The target is the transcriptional regulator MraZ from a Dehalococcoidia bacterium.

Target sequence: MAFRGNFEYQLDDRNRVTLPPKFREDFAKGAVLVPGLDGCIEVYTPEGFETEAGVVERVPAYSEEGRQLRRAFFALSFDVQRDGQGRLLIPAKLLAYASIERDVVVLGNDQRLEIWDRTAWEEQESLLPTARADALQRLADGAASEGEGG

Starting minibinder sequence: SEEQAELEREIARLGEAHQEFLANRRKAKTVSEFTDPEDLRLYERVMADPAVKALLKAATALAFERSQQ

The predicted pose of the binder on its target:
Amino acid sequence: MAFRGNFEYQLDDRNRVTLPPKFREDFAKGAVLVPGLDGCIEVYTPEGFETEAGVVERVPAYSEEGRQLRRAFFALSFDVQRDGQGRLLIPAKLLAYASIERDVVVLGNDQRLEIWDRTAWEEQESLLPTARADALQRLADGAASEGEGG
Amino acid sequence: SEEQAELEREIARLGEAHQEFLANRRKAKTVSEFTDPEDLRLYERVMADPAVKALLKAATALAFERSQQ
Repeated sequence: MAFRGNFEYQLDDRNRVTLPPKFREDFAKGAVLVPGLDGCIEVYTPEGFETEAGVVERVPAYSEEGRQLRRAFFALSFDVQRDGQGRLLIPAKLLAYASIERDVVVLGNDQRLEIWDRTAWEEQESLLPTARADALQRLADGAASEGEGG
Repeated sequence: SEEQAELEREIARLGEAHQEFLANRRKAKTVSEFTDPEDLRLYERVMADPAVKALLKAATALAFERSQQ
């Protein structure tokens, strides 16, 4: 059900990244790769991507900018197949977006995988205690507001 | 509606700002996402709606594409 853990790999000479063996069956029907908000690559199963695409299609565009954003969402989502050795070919546009040269981390994030440049992940990981404290503070503030409104 | 059209334009602008943040974070190794408090408030509003969040991801990626030209 949930994707968990992190795994260190290297991009090979053909721009392929190994899937952790425990996740390979989940991607037997393929994968959809999209730009992640934090500067990584998000990896969805076809079913998981349908959920993401469904929420975008539910919202009509009301401006030229809105039409552009919807076009970009789908145009920057890439269908890829898992090869016989459990690897995914990563589109060059996504490698550039994520600043991936060679060393990567593949990590589970519950309903998706994420592929990070290893240096970028190490920097993000060093910030986790601070980010966690900030997140806990925001939850505490939200709970206080909820109680006040109630 | 005009409210929705304005939101879409704000999401596009926020995507440009967010892409700049990502670029600077990697080079400068900072933790700050946004320097403008209005951008942070808009970002939090956007994160409350999955459809709008998906559009912000697209806006950020589109801004990156344009920065490569």

Every structure and binding outcome here is a computed prediction, with no measurements behind it.

The first mutant changes the binder by E8->D/A12->L, and its predicted interaction with the target is essentially unaffected. In the binder's first helix, E8 lies against target A61, Y62 and G66 and hydrogen bonds to Y62 and S63. The shorter D8 keeps a bond to S63 but leaves Y62, as do binder Q4 and A5, while L12 reaches target E65 and L69. Loss and gain may cancel, and the starting design remains the baseline.

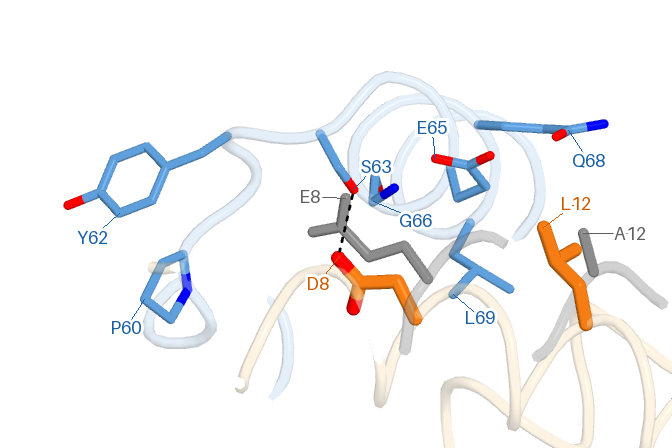
E8->D/A12->L near target Y62, S63, E65 and L69, with old side chains in gray, new ones in orange and target residues in blue. In every panel, a dashed line is a polar contact in that particular model; a bond that most other predictions lack is treated as absent in the text.

Carrying R25->V/L62->I, the binder is predicted to be far weaker than the baseline. Binder R25 normally hydrogen bonds to the backbone of target D38, which a valine side chain cannot do, and L62, in the third helix, rests on target A72. The mutant cannot be placed reliably on the target, so the cause stays uncertain.

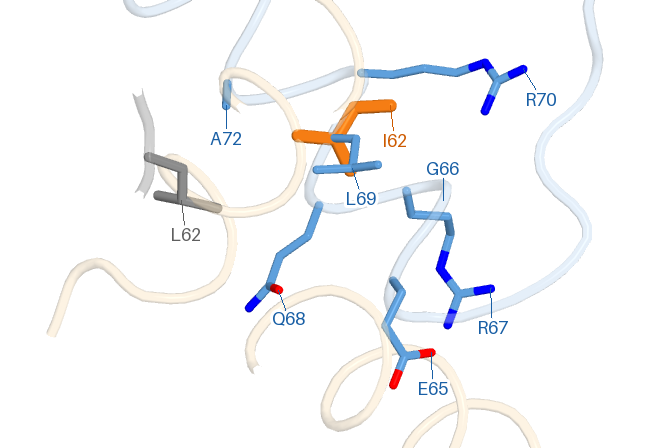
L62->I, laid onto the baseline's pose, near target Q68, L69 and A72.

With Q4->M/L22->K, predicted affinity falls sharply. In the baseline, these first-helix residues touch target Y62 and D38, respectively. A lysine beside an aspartate sounds attractive, but no dependable binding arrangement emerges, and neither change can be singled out.

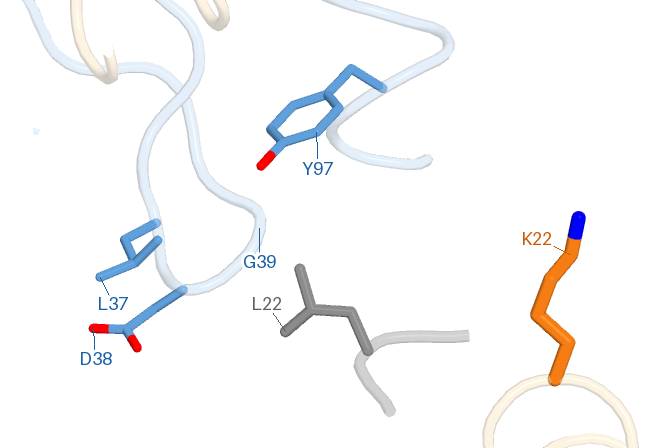
L22->K, laid onto the baseline's pose, near target L37, D38 and G39.

The modelled interaction between the target and the A58->V/T60->I/E65->D mutant suffers badly. Along the third helix, V58 adds target L69 to its contacts with A72 and F73, and I60 settles against target L37 and Y97. Binder D65 keeps the salt bridge to target K93 but no longer packs against it, and binder H18 loses its packing on target L37. The branched side chains may crowd a close fit, and all three replacements tend to suit helices less than alanine does.

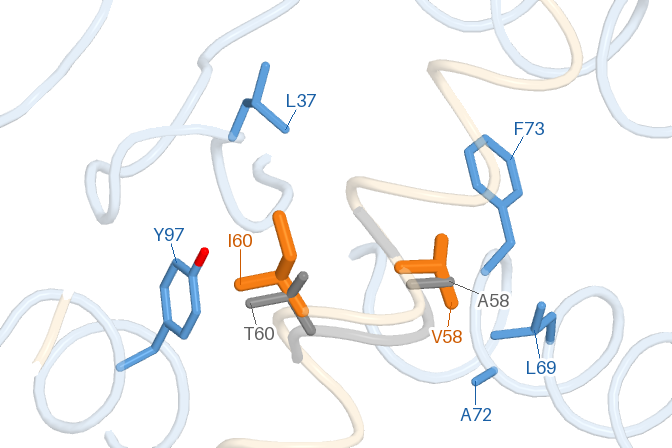
A58->V and T60->I among target L37, L69, A72, F73 and Y97.

Carrying K57->Q, the binder is expected to be much weaker than the baseline. From the third helix, K57 forms a salt bridge with target E42 and a hydrogen bond with target Y44. Glutamine still touches target L37 and hydrogen bonds to E42, but the charge pairing and the Y44 bond disappear, and the binder shifts. In this design, the lysine seems to help hold it in position.

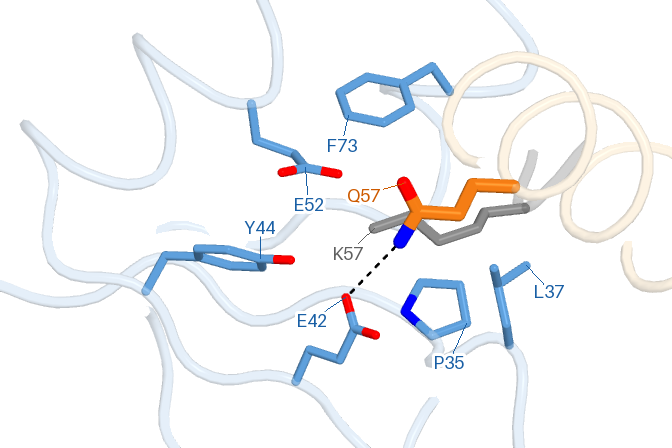
K57->Q beside target L37, E42 and Y44.

With A12->F, computed affinity rises. Alanine only grazes target L69, whereas the phenylalanine ring lies across target E65, Q68 and L69. It probably helps by covering the leucine and the nonpolar stems of its polar neighbours, with no contacts lost elsewhere. This mutant becomes the baseline.

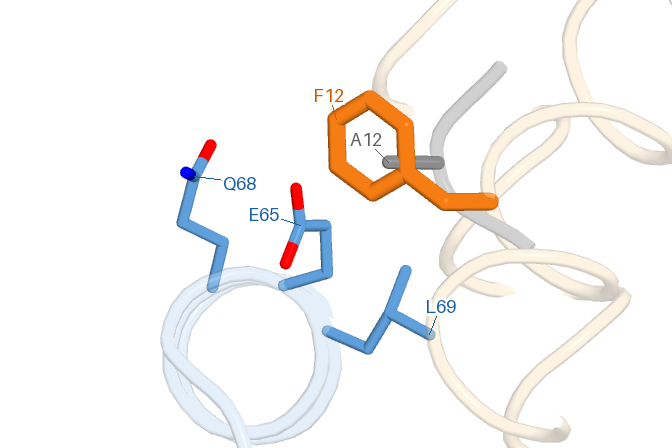
A12->F beside target E65, Q68 and L69.

The predicted interaction of the F34->H/P50->Y mutant with the target suffers severely. Binder F34 sits in a loop with no lasting target contact, and P50, at the start of the third helix, just brushes target V55. The mutant has no trustworthy bound position. The old contacts do not explain this, though both residues might support the binder's own shape.

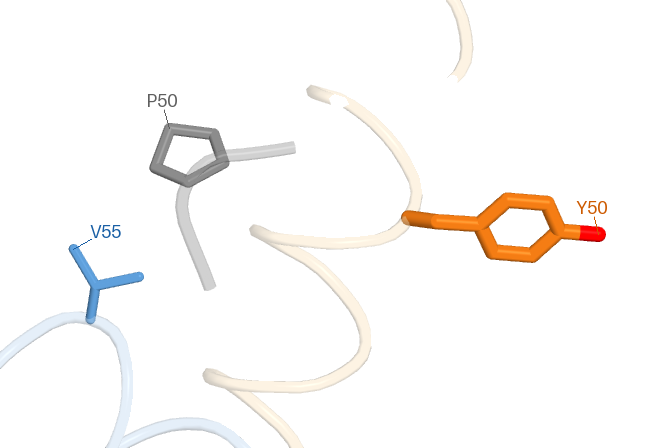
P50->Y, laid onto the baseline's pose, near target V55.

Carrying Q4->A, the binder is predicted to be weaker than the baseline. Alanine still touches target Y62, as glutamine does, and binder K57 even gains packing against target E42. The contacts offer no clear reason for the decline.

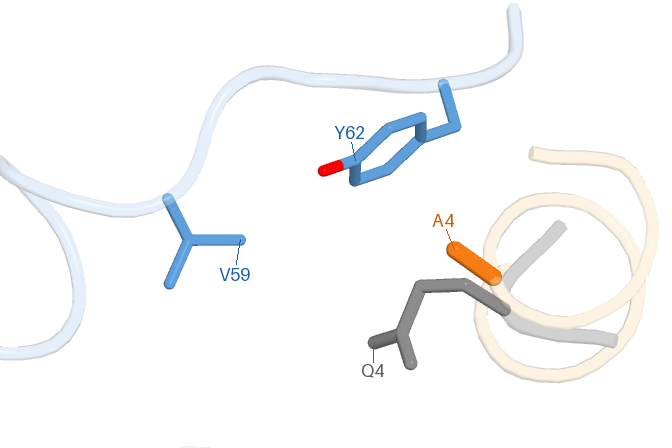
Q4->A near target V59 and Y62.

With E8->S/R41->M/Y43->N, modelled affinity drops steeply. Serine touches only target E65, giving up the glutamate's hydrogen bonds to the target loop at Y62 and S63. That loss is a plausible cause, but it is not isolated. Binder positions 41 and 43, in the second helix, stay off the target, yet nearby M47 loses its contact with target L37.

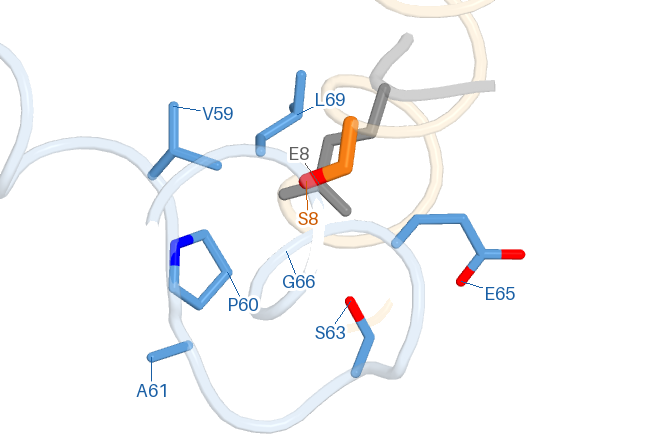
E8->S near target A61, S63, E65 and G66.

The interaction between the target and the D39->L/E44->H/L56->V mutant is predicted to suffer. Binder position 39 makes no stable target contact either way, and position 44 loses only a glancing one with target E146. The clearer difference is in the third helix, where L56 rests on target L37 and the shorter valine hardly reaches it. Less cover for that leucine may account for the result.

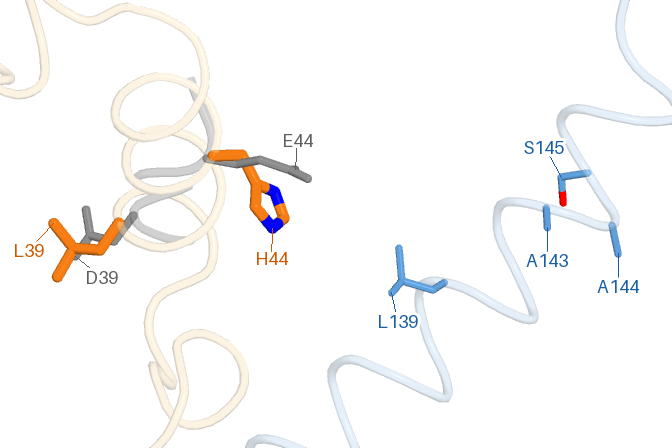
E44->H and D39->L with target L139, A143, A144 and S145.

Carrying S32->D/F34->N/A59->V, the binder is expected to be far weaker than the baseline. Neither loop position engages the target, and V59 makes fuller contact with target L69 than alanine does, although binder E65 slips off target L76. The contacts leave the size of the drop unexplained. Valine could be too bulky here, or replacing F34 could unsettle the fold.

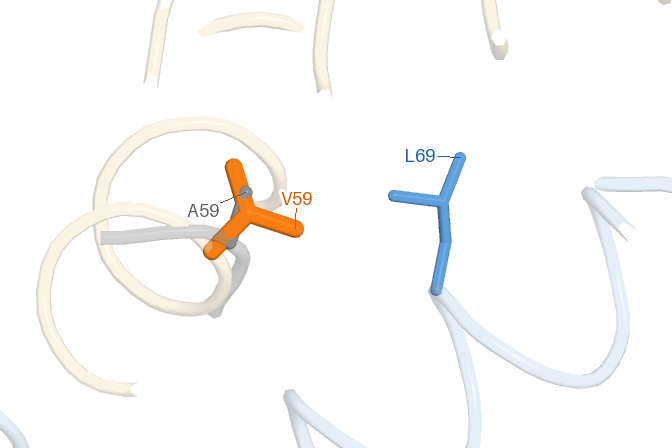
A59->V beside target L69.

With F21->Y/T35->F/E65->M, predicted affinity improves. Binder positions 21 and 35 have no persistent target contact before or after. At binder position 65, methionine gives up the salt bridge to target K93 and lies against both L76 and K93, while binder A61 gains contact with target Y97. A flexible nonpolar chain may suit the leucine and the lysine's long carbon stem, but the credit belongs to the changes as a group. All three enter the baseline.

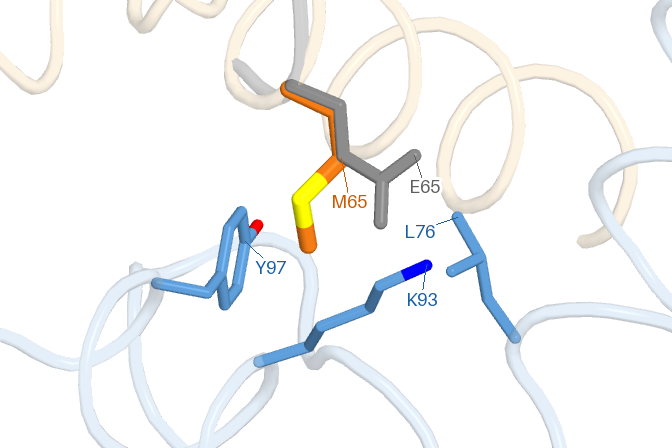
Binder E65->M among target L76, K93 and Y97.

When Q4->A is made in this new baseline, the computed interaction is about the same. Alanine again keeps the contact with target Y62, while binder A61 loses target Y97. The earlier cost of this change apparently depends on the surrounding sequence. The baseline keeps Q4.

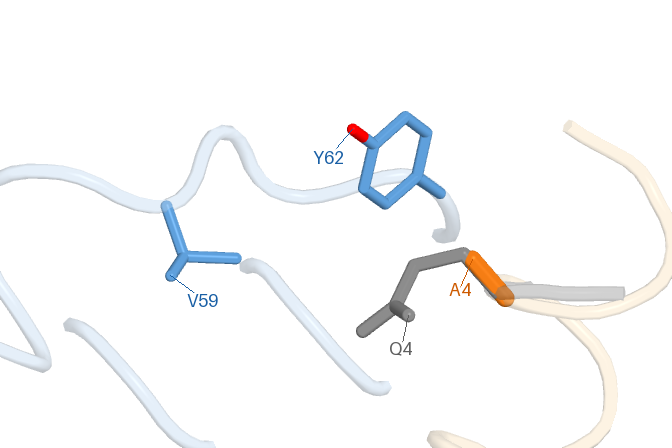
Q4->A with target V59 and Y62.

Carrying I11->K, the binder is predicted to be much weaker than the baseline. I11 presses against target L69 from the first helix, whereas lysine scarcely touches it, and binder M65 also loses target L76. This single change suggests that the surface around L69 needs a nonpolar partner and tolerates a charge here poorly.

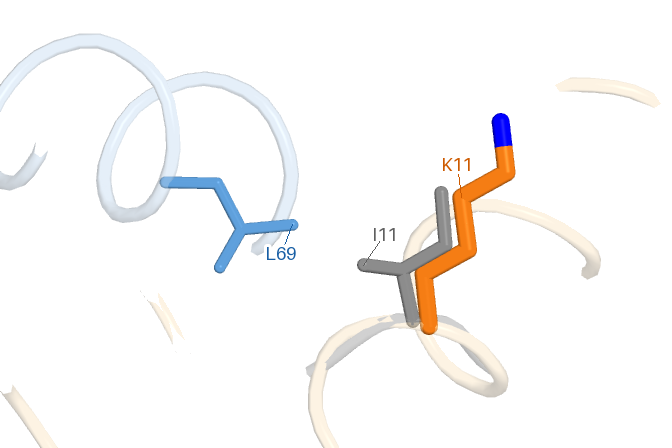
I11->K beside target L69.

With S1->T/L62->E, expected affinity falls a long way. Position 1 loses only a faint touch on target Y62, but position 62 loses its seat on target A72. The binder moves, and its E8, R9 and L22 stop packing against target Y62, E65 and D38, respectively. The likelier culprit is the glutamate, since burying a charge against alanine is costly.

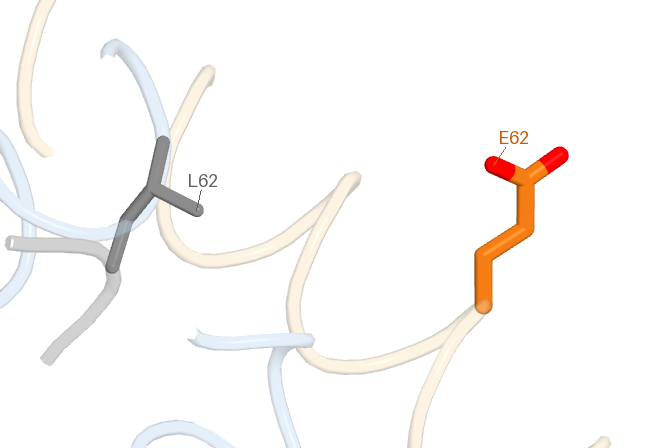
L62->E, with the old binder laid onto the new pose and no target residue close enough to draw.

The modelled interaction between the target and the K57->Q/A59->G mutant benefits. Glutamine gives up the lysine's salt bridges to target E42 and E52 and its bond to Y44. In exchange, it hydrogen bonds to E42 and the backbone of target P35, and nestles against G36 as well as L37. Binder G59, like the alanine, only skims target L69.

The P35 and G36 contacts are absent from the earlier K57->Q mutant, which fares so poorly. Glycine may let the helix settle differently, but the baseline has also changed since then, so the cause is unresolved. Both changes are carried forward.

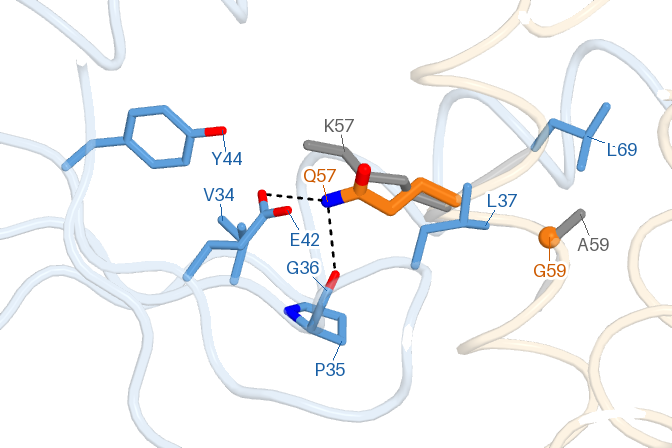
K57->Q/A59->G with target P35, G36, L37, E42, Y44 and L69.

Carrying A5->Y/A51->M/L56->W, the binder is computed to be far weaker than the baseline. Each larger side chain keeps its old partner, target Y62, V55 and L37 respectively, and Y5 adds target S63 while M51 adds V59. However, binder M47 loses target L37, and binder K53 ends up near the similarly charged target R112. The added bulk may disturb the fit more than the new contacts help.

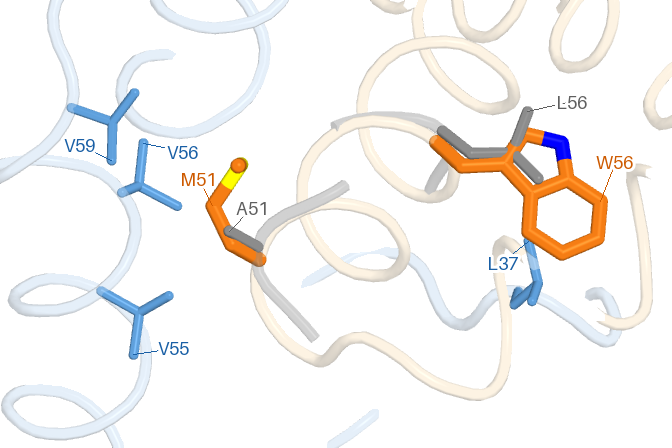
A51->M and L56->W near target L37, V55, V56 and V59.

With M65->V, predicted affinity stays about where it is. Valine keeps the contact with target L76 but not K93, and binder K29 picks up target L127. Reaching K93 therefore looks optional. The baseline retains methionine.

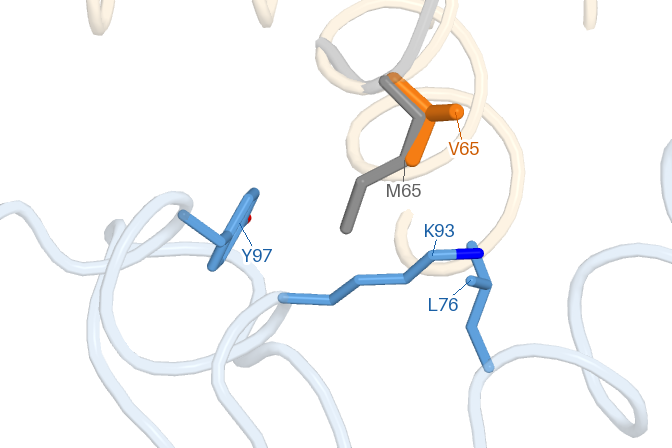
M65->V near target L76, K93 and Y97.

The predicted interaction between the target and the M65->I mutant is largely unaffected. Isoleucine also touches target L76 without K93, while binder A61 regains target Y97 and Q57 loses target G36. Several nonpolar shapes seem to serve at this position, and the baseline stands.

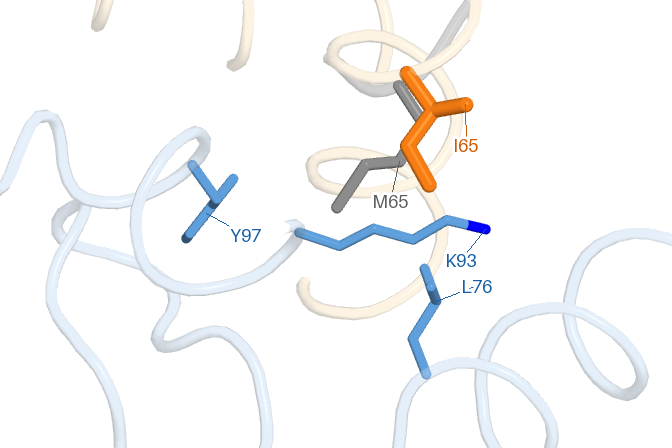
M65->I near target L76, K93 and Y97.

The best design overall carries A12->F/F21->Y/T35->F/K57->Q/A59->G/E65->M. It is predicted to bind far better than the starting design, and its interface is modelled with confidence.

Final sequence: SEEQAELEREIFRLGEAHQEYLANRRKAKTVSEFFDPEDLRLYERVMADPAVKALLQAGTALAFMRSQQ

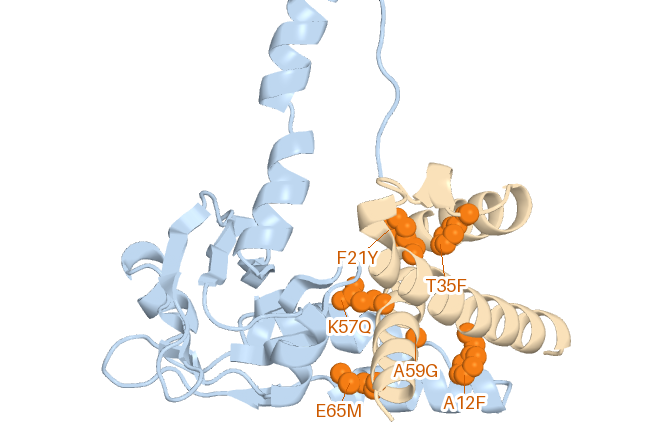
The final complex, with the target in pale blue, the binder in pale orange and the side chains that differ from the start as orange spheres.

For this target, the predictions favor nonpolar cover over the helix bearing L69, A72 and F73. Binder I11, F12, L55 and L62 provide it, alongside the small A54 and A58, and the aromatic ring at position 12 is the one gain traced to a single change. Target L37 is another focus, surrounded by binder H18, M47, L56 and Q57. Farther along, binder F64 rests on target A96 and Y97, and binder position 65 meets target L76 about equally well with methionine, valine or isoleucine.

Around these patches, the favored design uses polar side chains long enough to reach the target's backbone: binder E8 to Y62 and S63, R25 to D38, and Q57 to P35. Position 57 also bonds to target E42, but glutamine there is favored only in the later design, together with G59.

The predictions argue against a charge at binder position 11 and probably at 62. More tentatively, because these changes come in groups, they discourage cutting E8 down to serine, replacing F34, putting valine at 56, 58 or 59, and enlarging 5, 51 and 56 at once. Extra contact seems most useful where it covers open nonpolar surface and leaves the existing fit intact.